Interviewer: The target is small ribosomal subunit protein bS6 from a Halanaerobiaceae bacterium.

Target sequence: MTRLYETAFVLRPDLEEEARDALLERIKGIITDNQGEIVEVDVWGNKKLAYEINKYDTGFYVIMTFKGGTALVKELERNFRILDGVLRSLVINKEG

Starting nanobody, numbered sequentially: QVQLVESGGGLVQPGGSLRLSCAASRSFRHVLYMGWYRQAPGKERESVASHDLFGTTYYADSVKGRFTISRDNAKNTVYLQMNSLKPEDTAVYYCTTQYLSDSEPSWGQGTQVTVSS

Designer: Every structure and binding outcome here comes from computation, not measurement.

Interviewer: What happens with Y33K+F54L?

Designer: Predicted binding is greatly reduced. In the starting nanobody, our parent sequence, Tyr33 of CDR1 rests against the target's Ala50. Phe54 of CDR2 lies against the target's Ala8, Val10, Tyr61, Arg88, Ser89 and Leu90, and makes a backbone hydrogen bond to Arg88. With both rings replaced, no reliable pose emerges, and either mutation could be responsible.

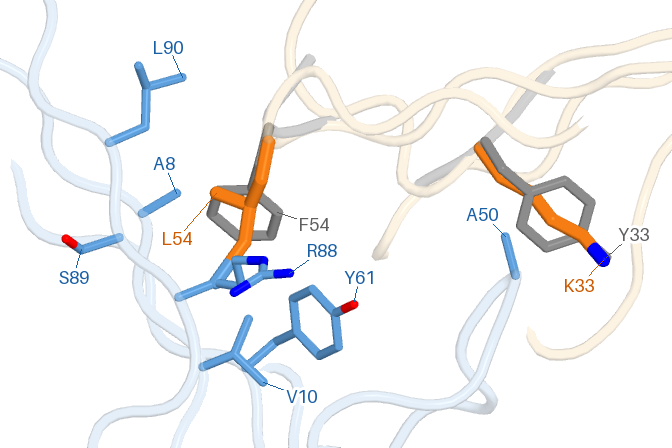
Y33K+F54L near target Ala50, Val10 and Tyr61, with old side chains gray, new ones orange and target residues blue. Only one of the repeated predictions is pictured each time, with dashes for its possible hydrogen bonds; some don't hold up in repeat predictions, and the text doesn't count them.

Interviewer: And L53S+F54V?

Designer: This design underperforms badly in silico. The binder's Leu53 normally leans on target Tyr61, right beside Phe54. Shrinking both plausibly removes too much nonpolar surface from CDR2, though the modelled complex is too uncertain to confirm that.

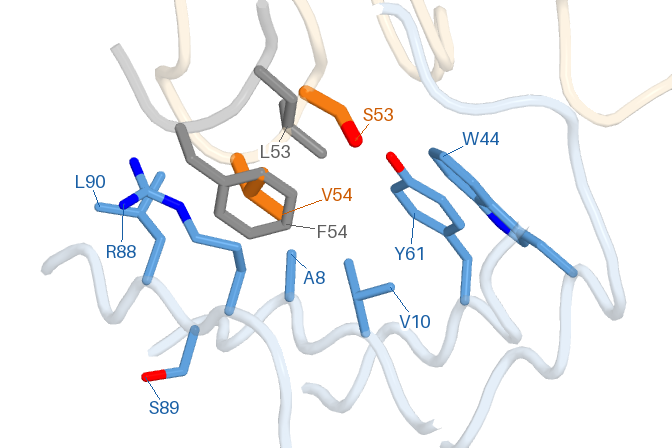
L53S+F54V with target Val10, Tyr61 and Leu90.

Interviewer: What about S101Y, in CDR3?

Designer: It is inferior by the score. The parent's Ser101 sits against target Trp44. Tyrosine could in principle stack on that ring, but the design has no dependable pose, so the larger side chain may simply lack room.

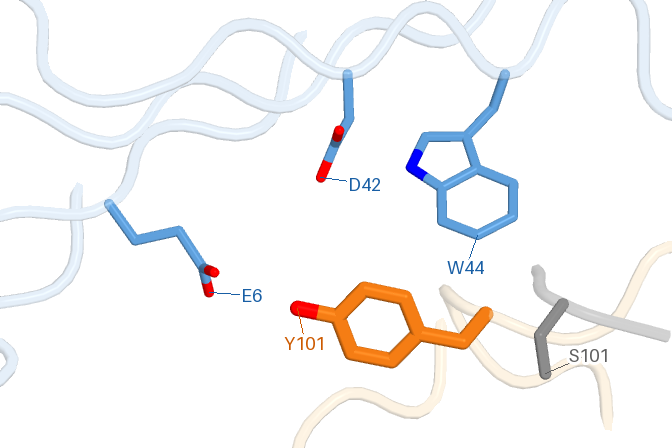
S101Y with target Glu6, Asp42 and Trp44.

Interviewer: How does F54H+L100I fare?

Designer: It is expected to reduce affinity sharply. In the parent, Leu100 of CDR3 nestles against target Trp44, Tyr61 and Ile63, with a backbone hydrogen bond to Lys47. Isoleucine branches closer to the backbone, while histidine makes the ring at 54 smaller and more polar. The placement becomes uncertain, and I can't separate the two effects.

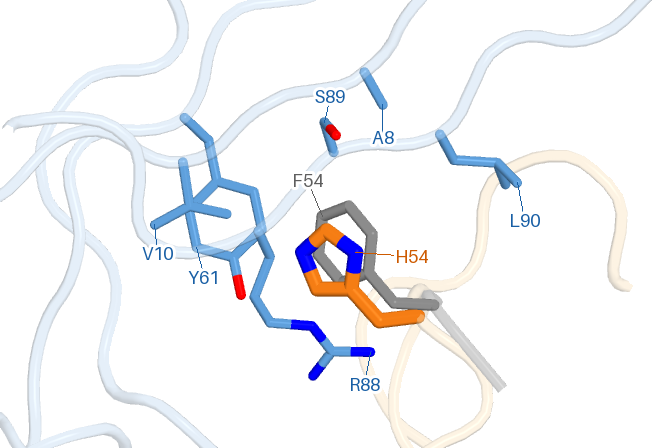
F54H, laid onto the parent's pose, with target Ala8, Val10 and Leu90.

Interviewer: And L53W+F54Y?

Designer: Predicted binding is much reduced. Both CDR2 side chains grow where the originals already meet target Tyr61. Crowding is one possible explanation, but there is no trustworthy pose in which to check it.

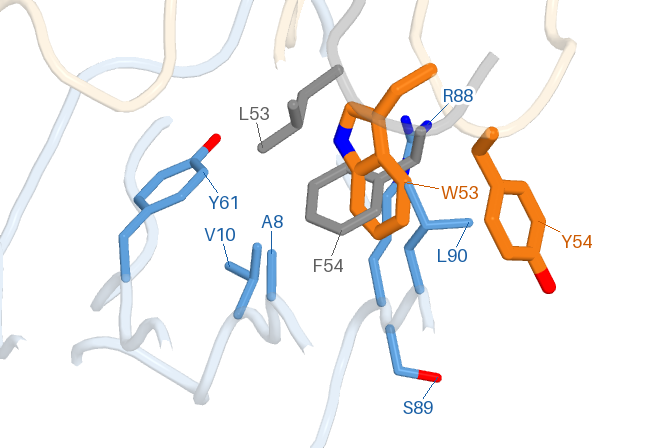
L53W+F54Y with target Val10, Tyr61 and Arg88.

Interviewer: What does D102E do?

Designer: Predicted binding is essentially unchanged, and the parent stays. Aspartate and glutamate at this CDR3 position both only graze target Lys47, and the charge is the same. Phe54 loses its backbone hydrogen bond to target Arg88, with no evident cost.

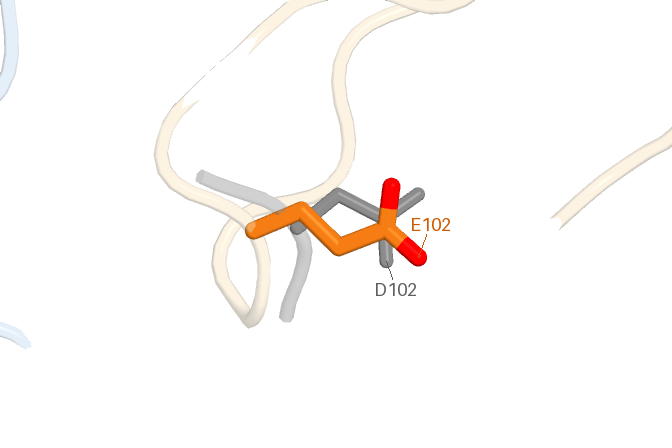
D102E, with no target residue close enough to be drawn.

Interviewer: What about L32F+D52Q?

Designer: That is far inferior by the score, and its pose is unreliable. The parent's Leu32, in CDR1, touches target Tyr61. Its Asp52, in CDR2, lies against target Tyr51, hydrogen bonds to it and forms a salt bridge with Arg88. Glutamine lacks the charge for that bridge and phenylalanine adds bulk, so either might hurt.

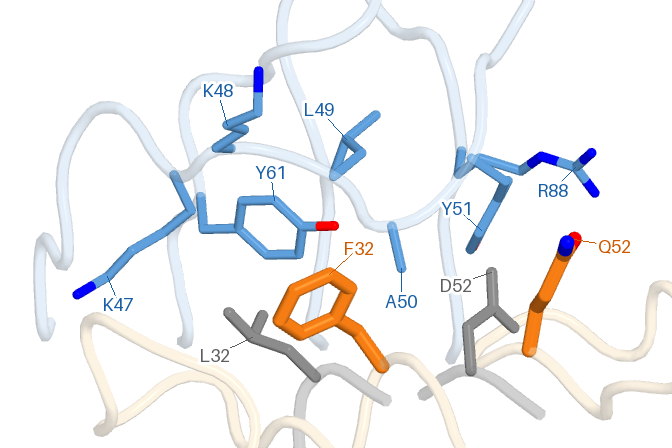
L32F+D52Q with target Tyr51, Tyr61 and Arg88.

Interviewer: And D52W by itself?

Designer: It underperforms in silico. A large neutral ring replaces the small carboxylate that pairs with target Tyr51 and Arg88. The model can't place this binder with confidence, but I infer that those polar interactions matter.

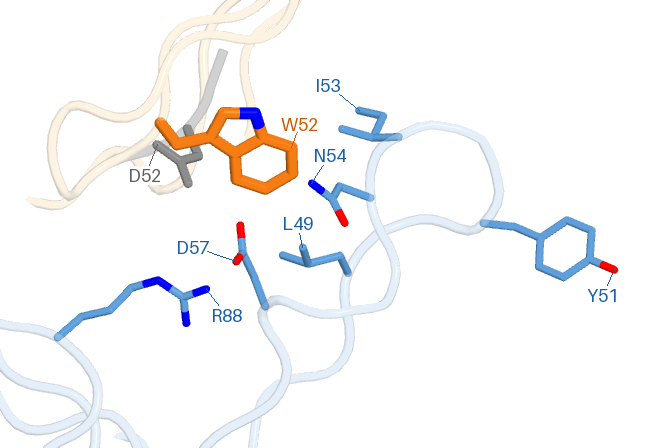
D52W with target Leu49, Tyr51 and Arg88.

Interviewer: How about F54E?

Designer: The expected affinity falls steeply, and no convincing complex forms. Target Arg88 might seem a good partner for glutamate, but Phe54 also covers Ala8, Val10 and Leu90. Burying a charge against those nonpolar residues is probably costly.

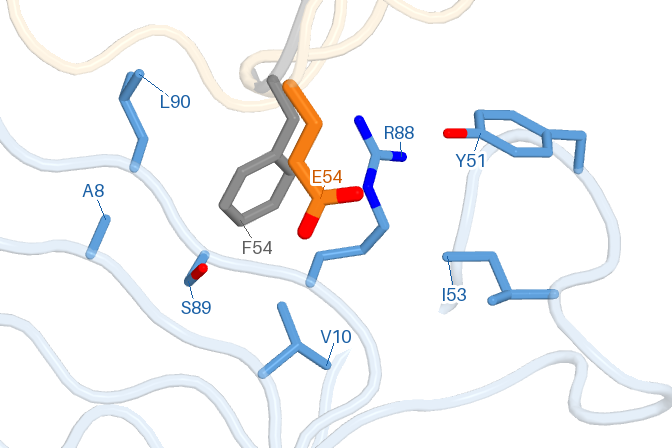
F54E, laid onto the parent's pose, with target Val10, Arg88 and Leu90.

Interviewer: And F54Y alone?

Designer: It is also far inferior by the score. Tyrosine adds only a hydroxyl, yet the pose becomes uncertain. That suggests the target surface around Val10 and Leu90 has no room or no partner for the extra group. This mutation could account for the L53W+F54Y result, leaving the effect of Trp53 unknown.

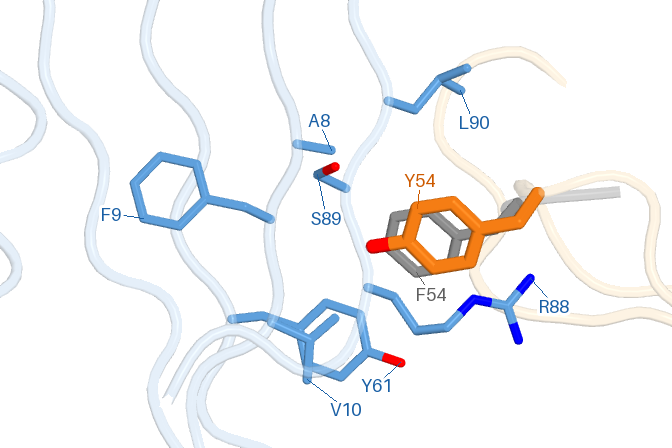
F54Y with target Ala8, Phe9, Val10 and Leu90.

Interviewer: What happens with D52P?

Designer: Predicted binding is heavily reduced, again without a credible pose. Proline can't reproduce aspartate's side-chain bonds to target Tyr51 and Arg88, and it may distort the loop carrying Phe54. Like glutamine and tryptophan, it removes the negative charge.

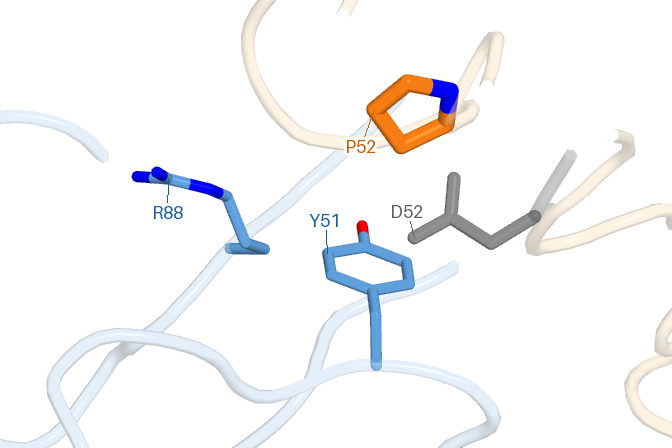
D52P with target Tyr51 and Arg88.

Interviewer: And L32A?

Designer: It outperforms the parent in silico by a wide margin and becomes the new parent sequence. Alanine still touches target Tyr61, and contacts appear elsewhere: the binder's Tyr33 meets Leu49, its Phe54 reaches Phe9, and its Gln98 meets Lys47. Meanwhile His30 stops packing against target Glu6, Thr56 loses its hydrogen bond to Tyr51, and Phe54 loses its backbone bond to Arg88. My inference is that a smaller residue lets the loops settle more favorably.

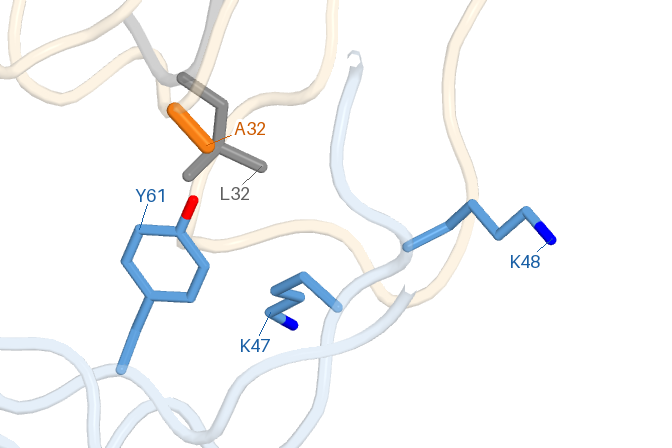
L32A with target Lys47, Lys48 and Tyr61.

Interviewer: What does H30Y do on that background?

Designer: It is expected to reduce affinity. His30, in CDR1, hydrogen bonds to target Glu6 and rests on Ile63. Tyrosine keeps both interactions and also lies against Glu6, so the contacts don't explain the drop.

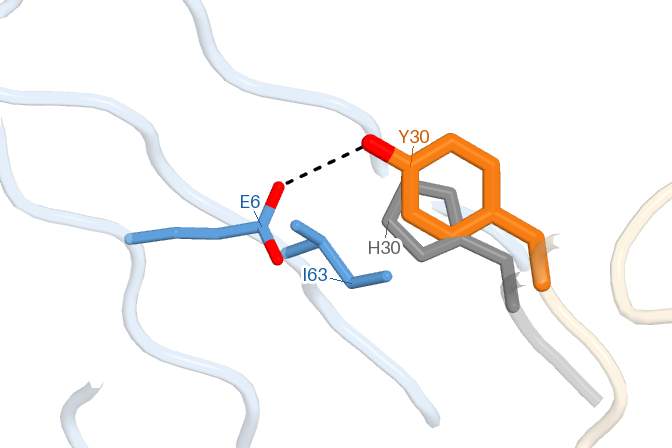
H30Y with target Glu6 and Ile63.

Interviewer: And H30R?

Designer: Predicted binding is improved, so the parent now carries L32A+H30R. Arginine turns the hydrogen bond with target Glu6 into a salt bridge while staying against Ile63, although the binder's Ser101 loses touch with Trp44. A full positive charge, which tyrosine lacks and histidine mostly lacks, probably suits the acidic partner.

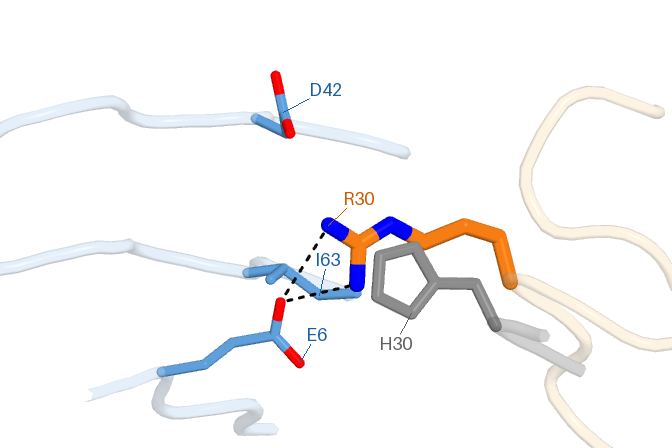
H30R with target Glu6, Asp42 and Ile63.

Interviewer: What about Y33H+Y58R?

Designer: The pair is superior by the score, and both mutations join the parent. His33 keeps tyrosine's contacts with target Leu49 and Ala50 and adds a hydrogen bond to the backbone of Lys48. Arg58, in CDR2, lies against target Tyr51, as Tyr58 does. The new bond is a plausible reason, but neither mutation appears alone, so neither can take the credit.

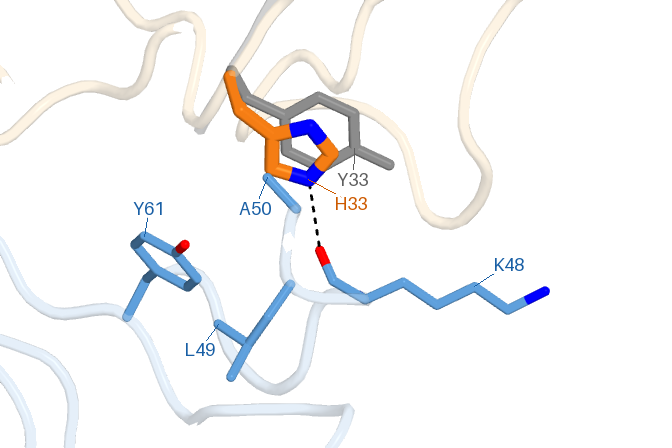
Y33H with target Lys48, Leu49 and Ala50.

Interviewer: How does L100D fare?

Designer: It underperforms severely in silico. Aspartate keeps the contact with target Trp44 and the backbone bond to Lys47, but loses Tyr61 and Ile63. The binder's Arg30 leaves Glu6 and Ile63 for Trp44 and a salt bridge with Asp42, its Leu53 meets Trp44, and its His33 loses Leu49. A charge on this hydrophobic patch seems to unsettle the neighboring loops too.

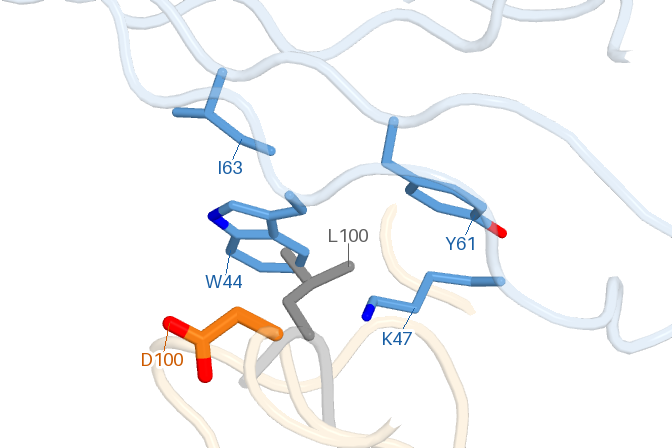
L100D with target Trp44, Lys47, Tyr61 and Ile63.

Interviewer: And S103Y?

Designer: It is expected to reduce affinity greatly. Ser103, in CDR3, only brushes target Lys47. Tyrosine reaches Asn46 and Lys48, but the binder's Phe54 loses contact with Leu90. The added bulk may shift the nanobody at the expense of CDR2, though that is only an inference.

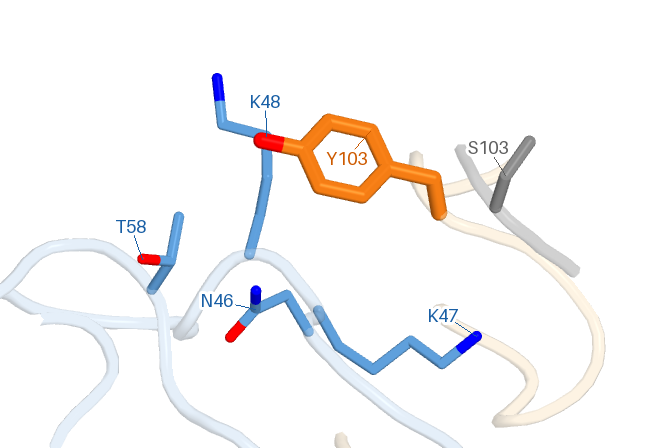
S103Y with target Asn46, Lys47 and Lys48.

Interviewer: Which design is best overall?

Designer: The one carrying H30R+L32A+Y33H+Y58R. It far outperforms the starting nanobody in silico, and its interface is predicted with confidence.

Final sequence: QVQLVESGGGLVQPGGSLRLSCAASRSFRRVAHMGWYRQAPGKERESVASHDLFGTTRYADSVKGRFTISRDNAKNTVYLQMNSLKPEDTAVYYCTTQYLSDSEPSWGQGTQVTVSS

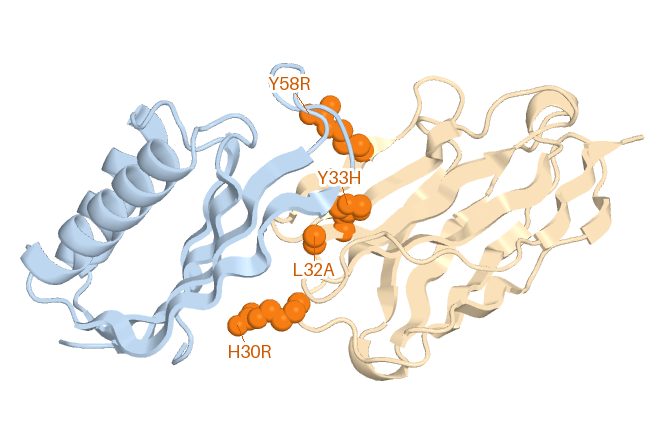
The final complex, with the target pale blue, the binder pale orange and side chains that differ from the start as orange spheres.

Interviewer: What does this target want from a binder?

Designer: The predictions favor two hydrophobic anchors on the target's strands. One is Phe54, against Ala8, Phe9, Val10, Tyr61 and the stretch from Arg88 to Leu90. The other is Leu100, against Trp44, Tyr61 and Ile63. Between them, target Tyr61 meets the binder's Leu53 and position 32, where small alanine is preferred to leucine.

Around those anchors, they favor complementary charges: the binder's Asp52 facing Arg88 and Tyr51, and its Arg30 facing Glu6. His33 by the target's Lys48 backbone and Arg58 on Tyr51 are favored as a pair. In the final model, the binder's Thr56 also hydrogen bonds to Arg88 and its Glu104 forms a salt bridge with Lys48, though neither position is varied.

The predictions argue against replacing Phe54, even with tyrosine, putting an acid at 100, removing the charge at 52, or placing tyrosine at 30, 101 or 103. Here, a larger side chain that touches more of the target can still lower predicted binding.